# Mutating a minibinder against Anabaena CcbP

The target is the calcium binding protein CcbP from Anabaena.

Target sequence: MPRRVREDPAREDRILFEIVVDAYNETERAMSWYYYLQDKLKLPFTAKCRLPRAASPTTTHLEVVVLAMAPEDECMSEVHVIAKAGRSKLTVPLEQLECLSEDSESRQAVSDWHYWRARGYMY

Starting binder: QPPPRFDSFDEYQRFVNALNADVDEEMARHFPEKLEAFMKARRRILRFRERHRDNPELIQLAIEGLPEAGARLLRRLARLIAEREAAERAAR

Predicted starting complex, target first:
């Protein structure tokens, strides 16, 4: 479990008072994030999807368009979204995506999710 | 050590509701400017629980997670109250 991300007071404040409220297990905490992100994200938005290369340590990124939150029952352990890559629609963990939206609230919400995942439920 | 058990989802929910009443009083007293966002976030989770009250897997996960989450919540509540009271004294 990664524990190297330093505490960020502003993110902790949003988590405490706006995001993870009354969530008493991992499923409820994941659903807290699901509903918060559903409310904050302006959809659709462009994102970079991290793809590992088989013969290289360098990660290849694929640009995708995030269209929607995945259904609730696909988000009970971690948040997933439905993204378009070319002609295909894929369900992708949000953890693999860097939000490129011009909407600053959308970028902050995705960044806060990455922070939460990196902290490993420290509180 | 196994967690304490609740005999039903309704018993679990009553315990959570009683805890929430205490938290609500302290939020209104010490963090009134945060209350609207806090209650909005809580409402989302309460709706999730209600939609899934008849789901055996989700009921079991909620029951199993309650003791640790409850203990953490109580510790955070105590710290939050103490920090807010200290800030209020310093501002006087």
């Amino acid at each position: 479990m990664p524990r190297r991300v330093r505490e960020d007071p502003a993110r902790e404040d949003r988590i405490l008072f706006e995001i993870v409220v009354d969530a008493y297990n991992e499923t409820e905490r994941a659903m807290s994030w699901y509903y918060y992100l559903q409310d904050k994200l302006k959809l659709p938005f462009t994102a970079k999807c991290r793809l590992p290369r088989a013969a290289s340590p360098t990660t290849t990124h694929l640009e995708v368009v995030v269209l929607a939150m995945a259904p609730e029952d696909e988000c009970m352990s971690e948040v997933h979204v439905i993204a378009k890559a070319g002609r295909s629609k894929l369900t992708v963990p949000l953890e693999q995506l860097e939000c490129l939206s011009e909407d600053s609230e959308s970028r902050q919400a995705v960044s806060d999710w990455h922070y939460w995942r990196a902290r490993g439920y420290m509180y | 050590q196994p967690p304490p058990r609740f005999d039903s989802f309704d018993e679990y929910q009553r315990f959570v509701n009683a805890l929430n009443a205490d938290v609500d009083e302290e939020m209104a007293r010490h963090f009134p400017e945060k209350l609207e966002a806090f209650m909005k976030a809580r409402r989302r989770i309460l709706r999730f629980r209600e939609r899934h009250r008849d789901n055996p897997e989700l009921i079991q996960l909620a029951i199993e997670g309650l003791p640790e989450a409850g203990a953490r919540l109580l510790r955070r509540l105590a710290r939050l109250i103490a920090e807010r009271e200290a800030a209020e004294r310093a501002a006087r």

All structures and outcomes here are model predictions, and none has been checked by experiment.

## Step 1: F48->V

Binder F48, on helix 2, lies against target T27, E28, M31, Y35 and M76. With valine there, computed binding goes down sharply, and the starting design remains the current lead.

V48 reaches only target M31 and Y35, and neighboring binder I45 loses M31. A small branched side chain probably cannot cover the surface that the phenyl ring did.

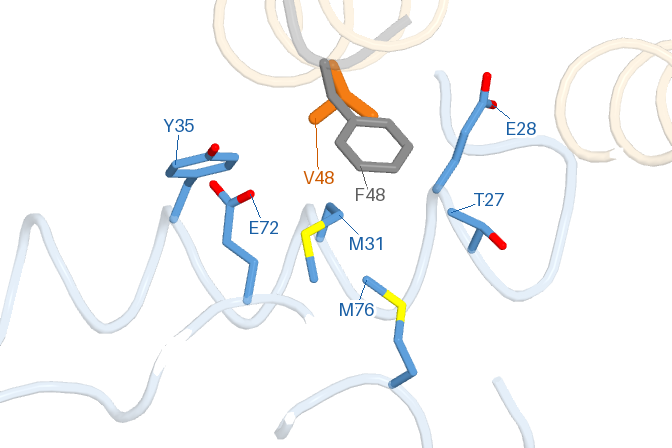
F48->V beside target T27, E28, M31, Y35 and M76, with the old side chain gray, the new one orange and target residues blue. The close-ups each come from a single predicted structure, whose polar contacts are dashed; the text counts only contacts that most of the models share.

## Step 2: A41->S + F48->M + H52->R

On binder helix 2, A41 rests on target V21, F48 covers the patch around M31, and H52 grazes E72 and M76. Together these mutations are expected to hurt, so they are dropped.

S41 hydrogen bonds to the target backbone at E18 and I19, and R52 forms a salt bridge with E72, but M48 misses T27 and M76. The new polar contacts may not make up for losing the ring, though the three effects cannot be separated.

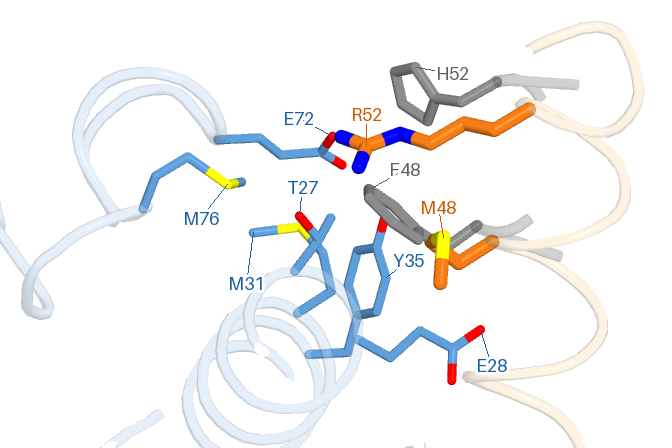
F48->M and H52->R with target T27, E28, M31, Y35, E72 and M76.

## Step 3: R44->E + H52->P + L80->Y

Binder R44 touches target Y35 and pairs with D39, H52 skims E72 and M76, and L80, on helix 3, contacts F17. Computed binding goes down a long way, and the lead stays.

The model finds no reliable bound arrangement, leaving no contacts to interpret. Glutamate could repel target D39, proline could disrupt helix 2, and tyrosine could crowd F17.

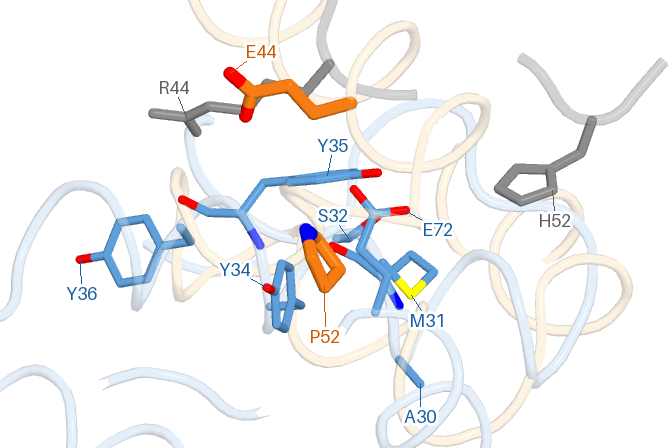
R44->E and H52->P laid onto the earlier design's pose, near target Y35, Y36 and E72.

## Step 4: K40->E + L61->I

Binder K40, on helix 2, makes a salt bridge with target D39, while L61, on helix 3, only brushes N25. Computed binding stays about level, and neither mutation is kept.

E40 puts a negative charge near target D39, and I61 settles against N25. Either the salt bridge is worth little, as is common for exposed pairs, or the new packing offsets its loss.

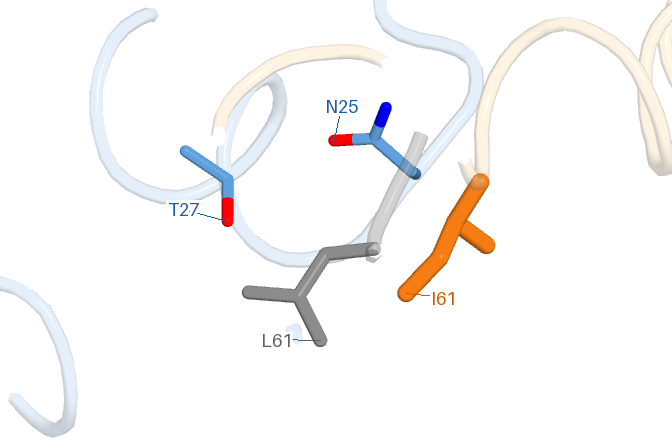
L61->I next to target N25 and T27.

## Step 5: R44->F

Binder R44 lies along target Y35 and bridges to D39. Phenylalanine here is expected to help, and this variant becomes the current lead.

F44 gives up the salt bridge and packs against both Y35 and D39. Elsewhere, binder Y12, R49 and Q60 gain polar contacts with target E28, D22 and N25, respectively. With only one mutation, the credit is clear. The likely reason is that a rigid ring suits the surface by Y35 better than a flexible, charged chain.

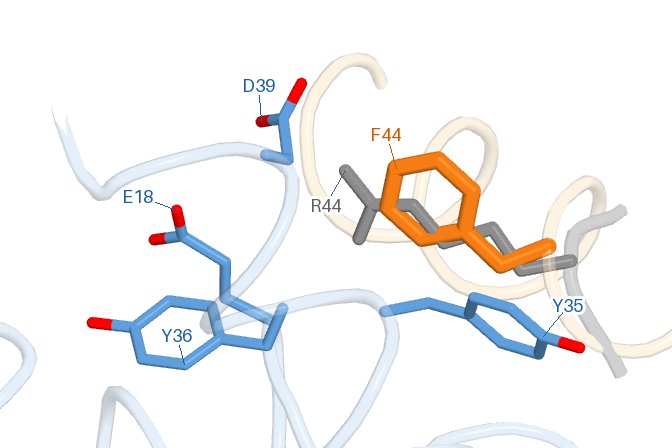
R44->F among target E18, Y35, Y36 and D39.

## Step 6: F38->H + L66->M

Binder F38, on helix 2, contacts target F17 and V21 and makes a backbone hydrogen bond with F17. L66, on helix 3, has no steady partner in the current lead. The pair lowers computed binding and is discarded.

H38 still touches both target residues and bonds to the F17 backbone, while M66 reaches Y24. However, binder L19 and N20 lose Y24, and Y12 loses E28. Methionine may disturb the fit around Y24, but this step cannot assign blame.

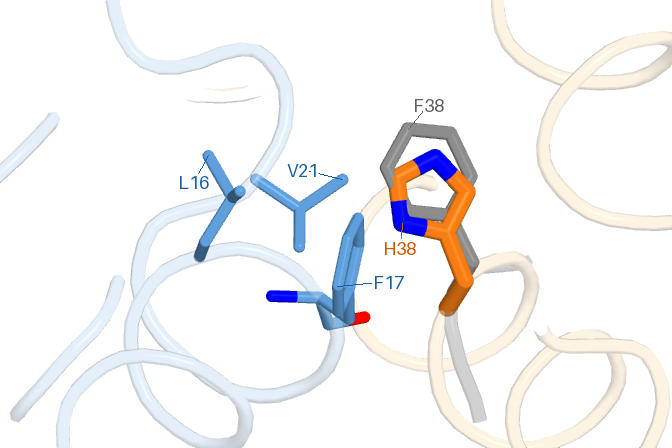
F38->H with target L16, F17 and V21.

## Step 7: M27->D + L73->F + L80->Y

Binder M27, on helix 1, and L80 both touch target F17, while L73, on helix 3, touches L16. This combination is expected to hurt badly and is left behind.

No dependable complex emerges. Aspartate is a plausible culprit, since burying a charge against a phenyl ring is costly. L80->Y also appeared in step 3, with the same result, although never alone.

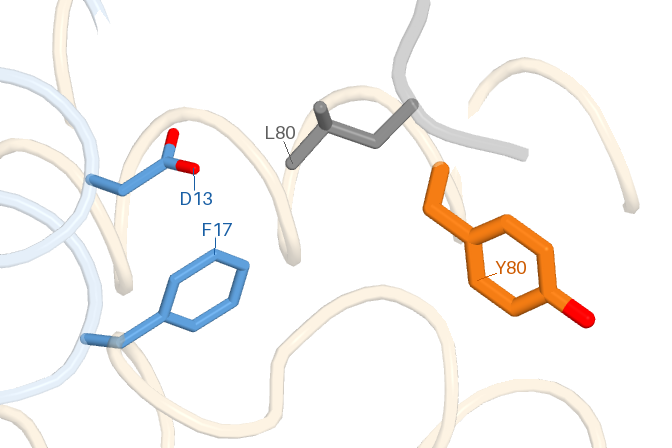
L80->Y laid onto the earlier design's pose, beside target D13 and F17.

## Step 8: R49->Y + A62->Q

Binder R49, on helix 2, forms salt bridges with target D22 and E28 and hydrogen bonds to the D22 backbone. The backbone of A62, on helix 3, bonds to N25. Computed binding falls steeply, so the lead holds.

The binder shifts on the target. Y49 hydrogen bonds to E28 but lets go of D22, as does binder N20, and Q62 hardly reaches E28. A neutral ring probably cannot replace a positive charge between two carboxylates, though the bulkier glutamine may contribute.

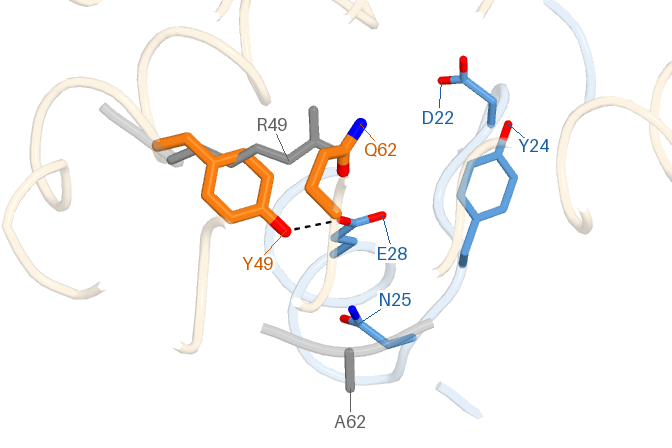
R49->Y and A62->Q with target D22, Y24, N25 and E28.

## Step 9: V16->T + R75->E

Binder V16, on helix 1, touches target Y24, and R75, on helix 3, has no lasting target contact. The predicted effect is roughly neutral, and the lead is unchanged.

T16, similar in shape to valine, still rests on Y24, and E75 stays clear of the target. That probably explains why even a charge reversal passes unnoticed.

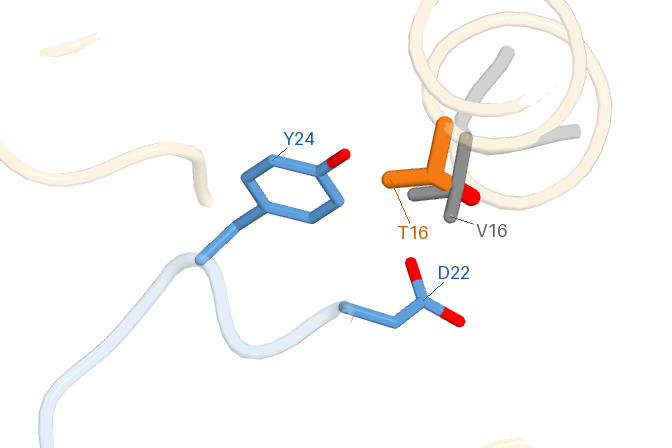
V16->T near target D22 and Y24.

## Step 10: R42->L + Q60->L + R76->Y

Binder R42, on helix 2, pairs with target D22. On helix 3, Q60 touches N25 and bonds to it through the backbone, while R76 pairs with D13 and lies against L16. Computed binding goes down heavily, and the set is rejected.

The model cannot place this variant with any certainty. Removing two arginines that face acidic target residues is a reasonable explanation, but no mutation is isolated.

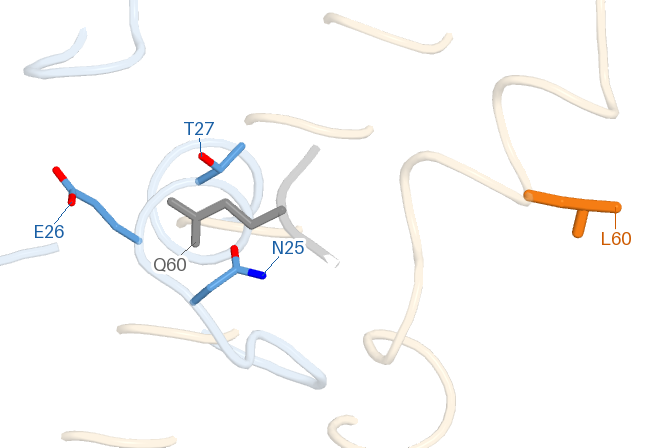
Q60->L laid onto the earlier design's pose, with target N25, E26 and T27.

## Step 11: F38->H + L73->F

Binder F38 sits against target F17 and V21, and L73 against L16. Computed binding goes up, and both mutations enter the current lead.

H38 bonds to the F17 backbone and touches V21, while F73 offers L16 a broader hydrophobic face. Binder F48, R49 and L61 gain contacts with target E28, Y24 and N25, respectively, as parts of helix 1 release Y24.

F38->H went into the same lead in step 6, so the difference lies in its partner, L73->F rather than L66->M. Whether histidine itself helps is unresolved. L73->F was also in step 7, which points suspicion at the other mutations there.

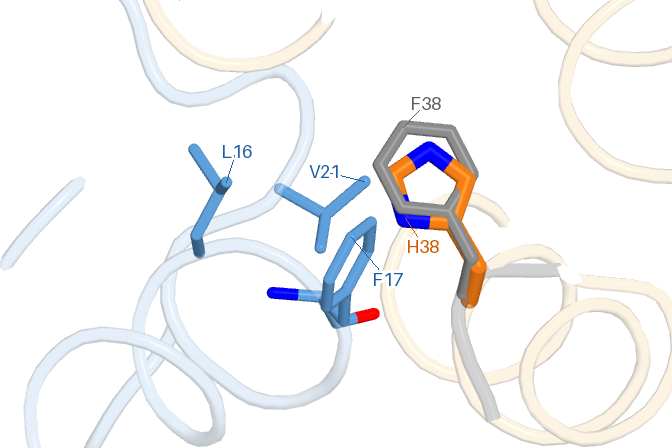
F38->H beside target L16, F17 and V21.

## Step 12: A41->N + F48->I

Binder A41 fits against target V21, and F48 spans the patch around M31 and Y35. The pair is expected to hurt severely, so it goes no further.

There is no trustworthy bound structure. Isoleucine likely falls short of the ring's reach, as valine did, and asparagine may be too large or polar for the spot beside V21.

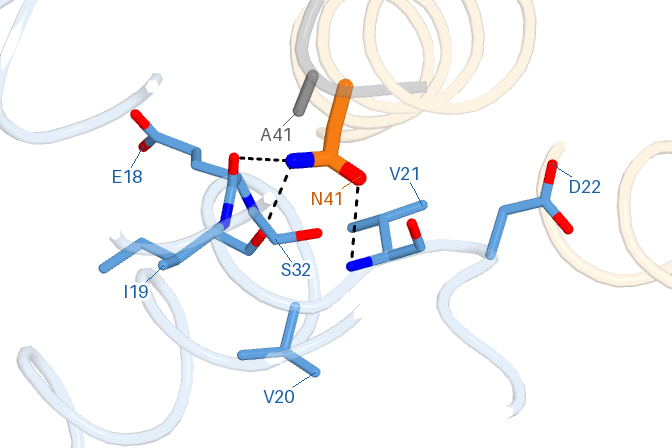
A41->N with target E18, I19, V21 and D22.

## Step 13: E25->A + R47->E + A62->S

Binder E25, on helix 1, and R47, on helix 2, make no steady target contacts, while A62 now just grazes target Y24, N25 and E28. Computed binding rises, making this the current lead with all three mutations.

S62 hydrogen bonds to target E28, and neighboring binder L61 gains a backbone bond to N25. A25 and E47 remain off the interface. Serine is the most visible explanation, supplying a donor in little space where the glutamine of step 8 made no such bond. Indirect effects from the other two remain possible.

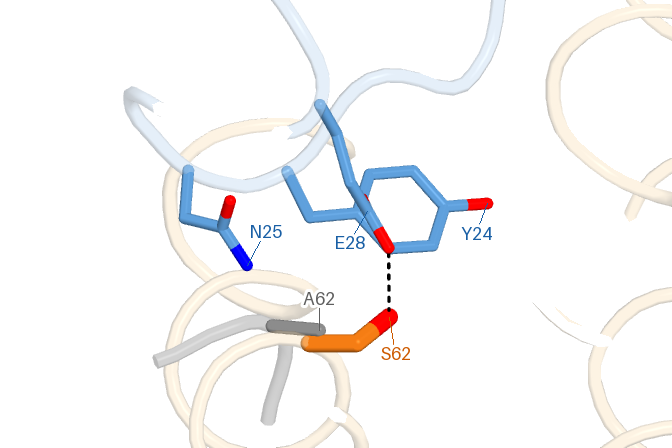
A62->S with target Y24, N25 and E28.

## Step 14: K40->M + R42->W + R51->K

On binder helix 2, K40 pairs with target D39 and R42 with D22, while R51 pairs with E72 and hydrogen bonds to Y35. The result is a large drop in computed binding, and the lead stands.

The binder repositions. M40 scarcely meets D39, W42 touches D22 without a salt bridge, and K51 keeps E72 but loses the Y35 bond. Since step 4 tolerated losing K40, positions 42 and 51 are the likelier causes.

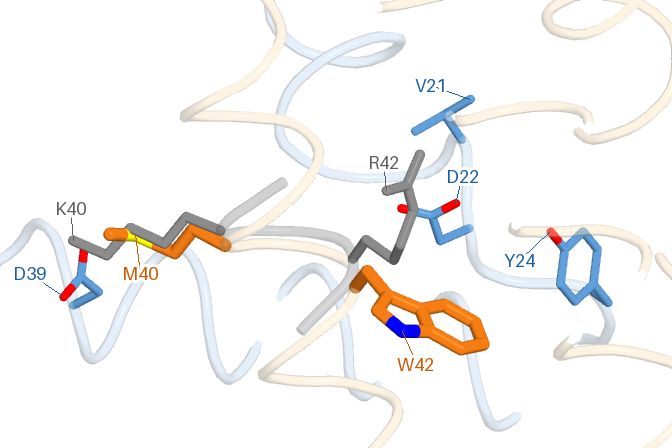
R42->W and K40->M with target V21, D22, Y24 and D39.

## Step 15: R76->G + L80->N

Binder R76 now pairs with target E12 and lies on L16, and L80 contacts F17. These mutations are expected to hurt and are not retained.

G76 makes only faint contact with L16, and N80 trades packing on F17 for a hydrogen bond to D13. That bond probably cannot repay the lost hydrophobic cover and salt bridge. Glycine may also loosen helix 3.

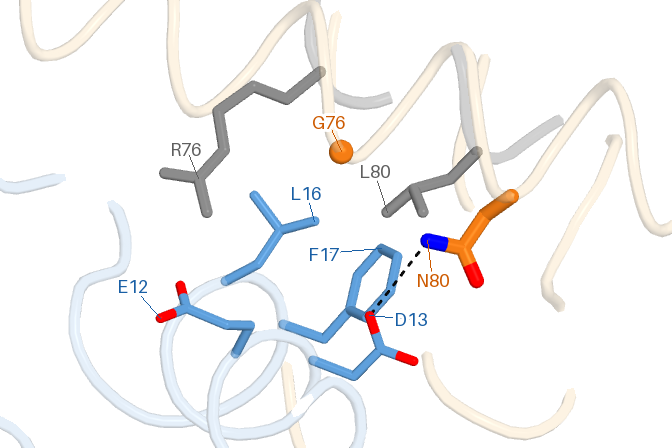
L80->N and R76->G with target E12, D13, L16 and F17.

## Step 16: K34->E + H38->V + F48->D

Binder K34, on helix 2, touches target F17 and pairs with E18, H38 engages F17 and V21, and F48 covers T27, E28, M31 and Y35. Computed binding plunges, and the lead is kept.

The model settles on no convincing complex. E34 and D48 would bring negative charges near target E18 and E28, and the ring at 48 is gone, so several causes are plausible.

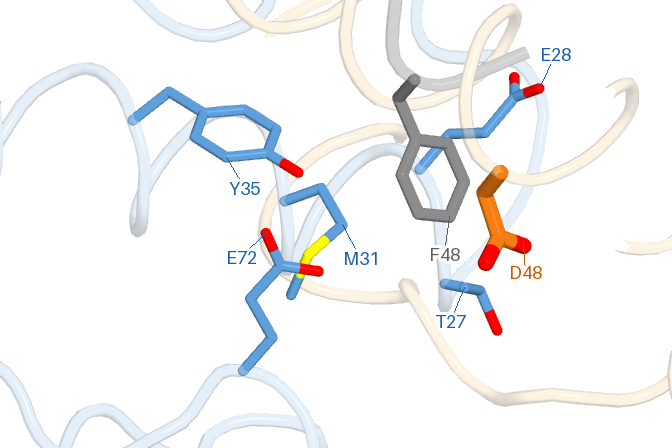
F48->D laid onto the earlier design's pose, with target T27, E28, M31, Y35 and E72.

## The best design and what CcbP wants

The best design comes from step 13 and is predicted to bind far better than the start. It carries E25->A + F38->H + R44->F + R47->E + A62->S + L73->F.

Final binder: QPPPRFDSFDEYQRFVNALNADVDAEMARHFPEKLEAHMKARRFILEFRERHRDNPELIQLSIEGLPEAGARFLRRLARLIAEREAAERAAR

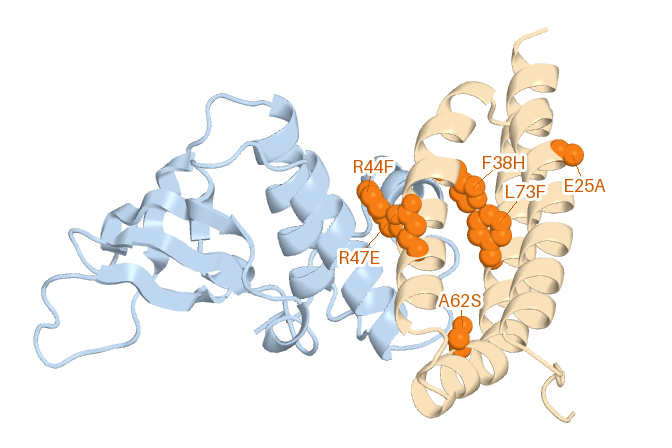
The final complex, with the target pale blue, the binder pale orange and side chains that differ from the start as orange spheres.

The predictions favor aromatic rings on binder helix 2 facing target M31 and Y35. F48 and F44 have the firmest support, since each position was changed alone, and every variant lacking F48 fared worse.

Around target L16, F17 and V21, they favor mostly hydrophobic cover from binder M27, F31, F73, L77 and L80, with a small A41 and a ring at 38, where histidine is tolerated.

At the acidic sites, the favored design has binder R42 and R49 at target D22, R49 and a small donor, S62, at E28, R51 at E72, K34 at E18 and R76 at E12. This evidence comes from combined mutations, so individual contributions are uncertain. Salt bridges to target D39 appear more expendable.

The predictions argue against shrinking F48, putting charged or polar side chains at 27 and 80, and stripping the arginines around target D22. A new hydrogen bond or salt bridge is not enough by itself, as several variants gained one while their computed binding went down.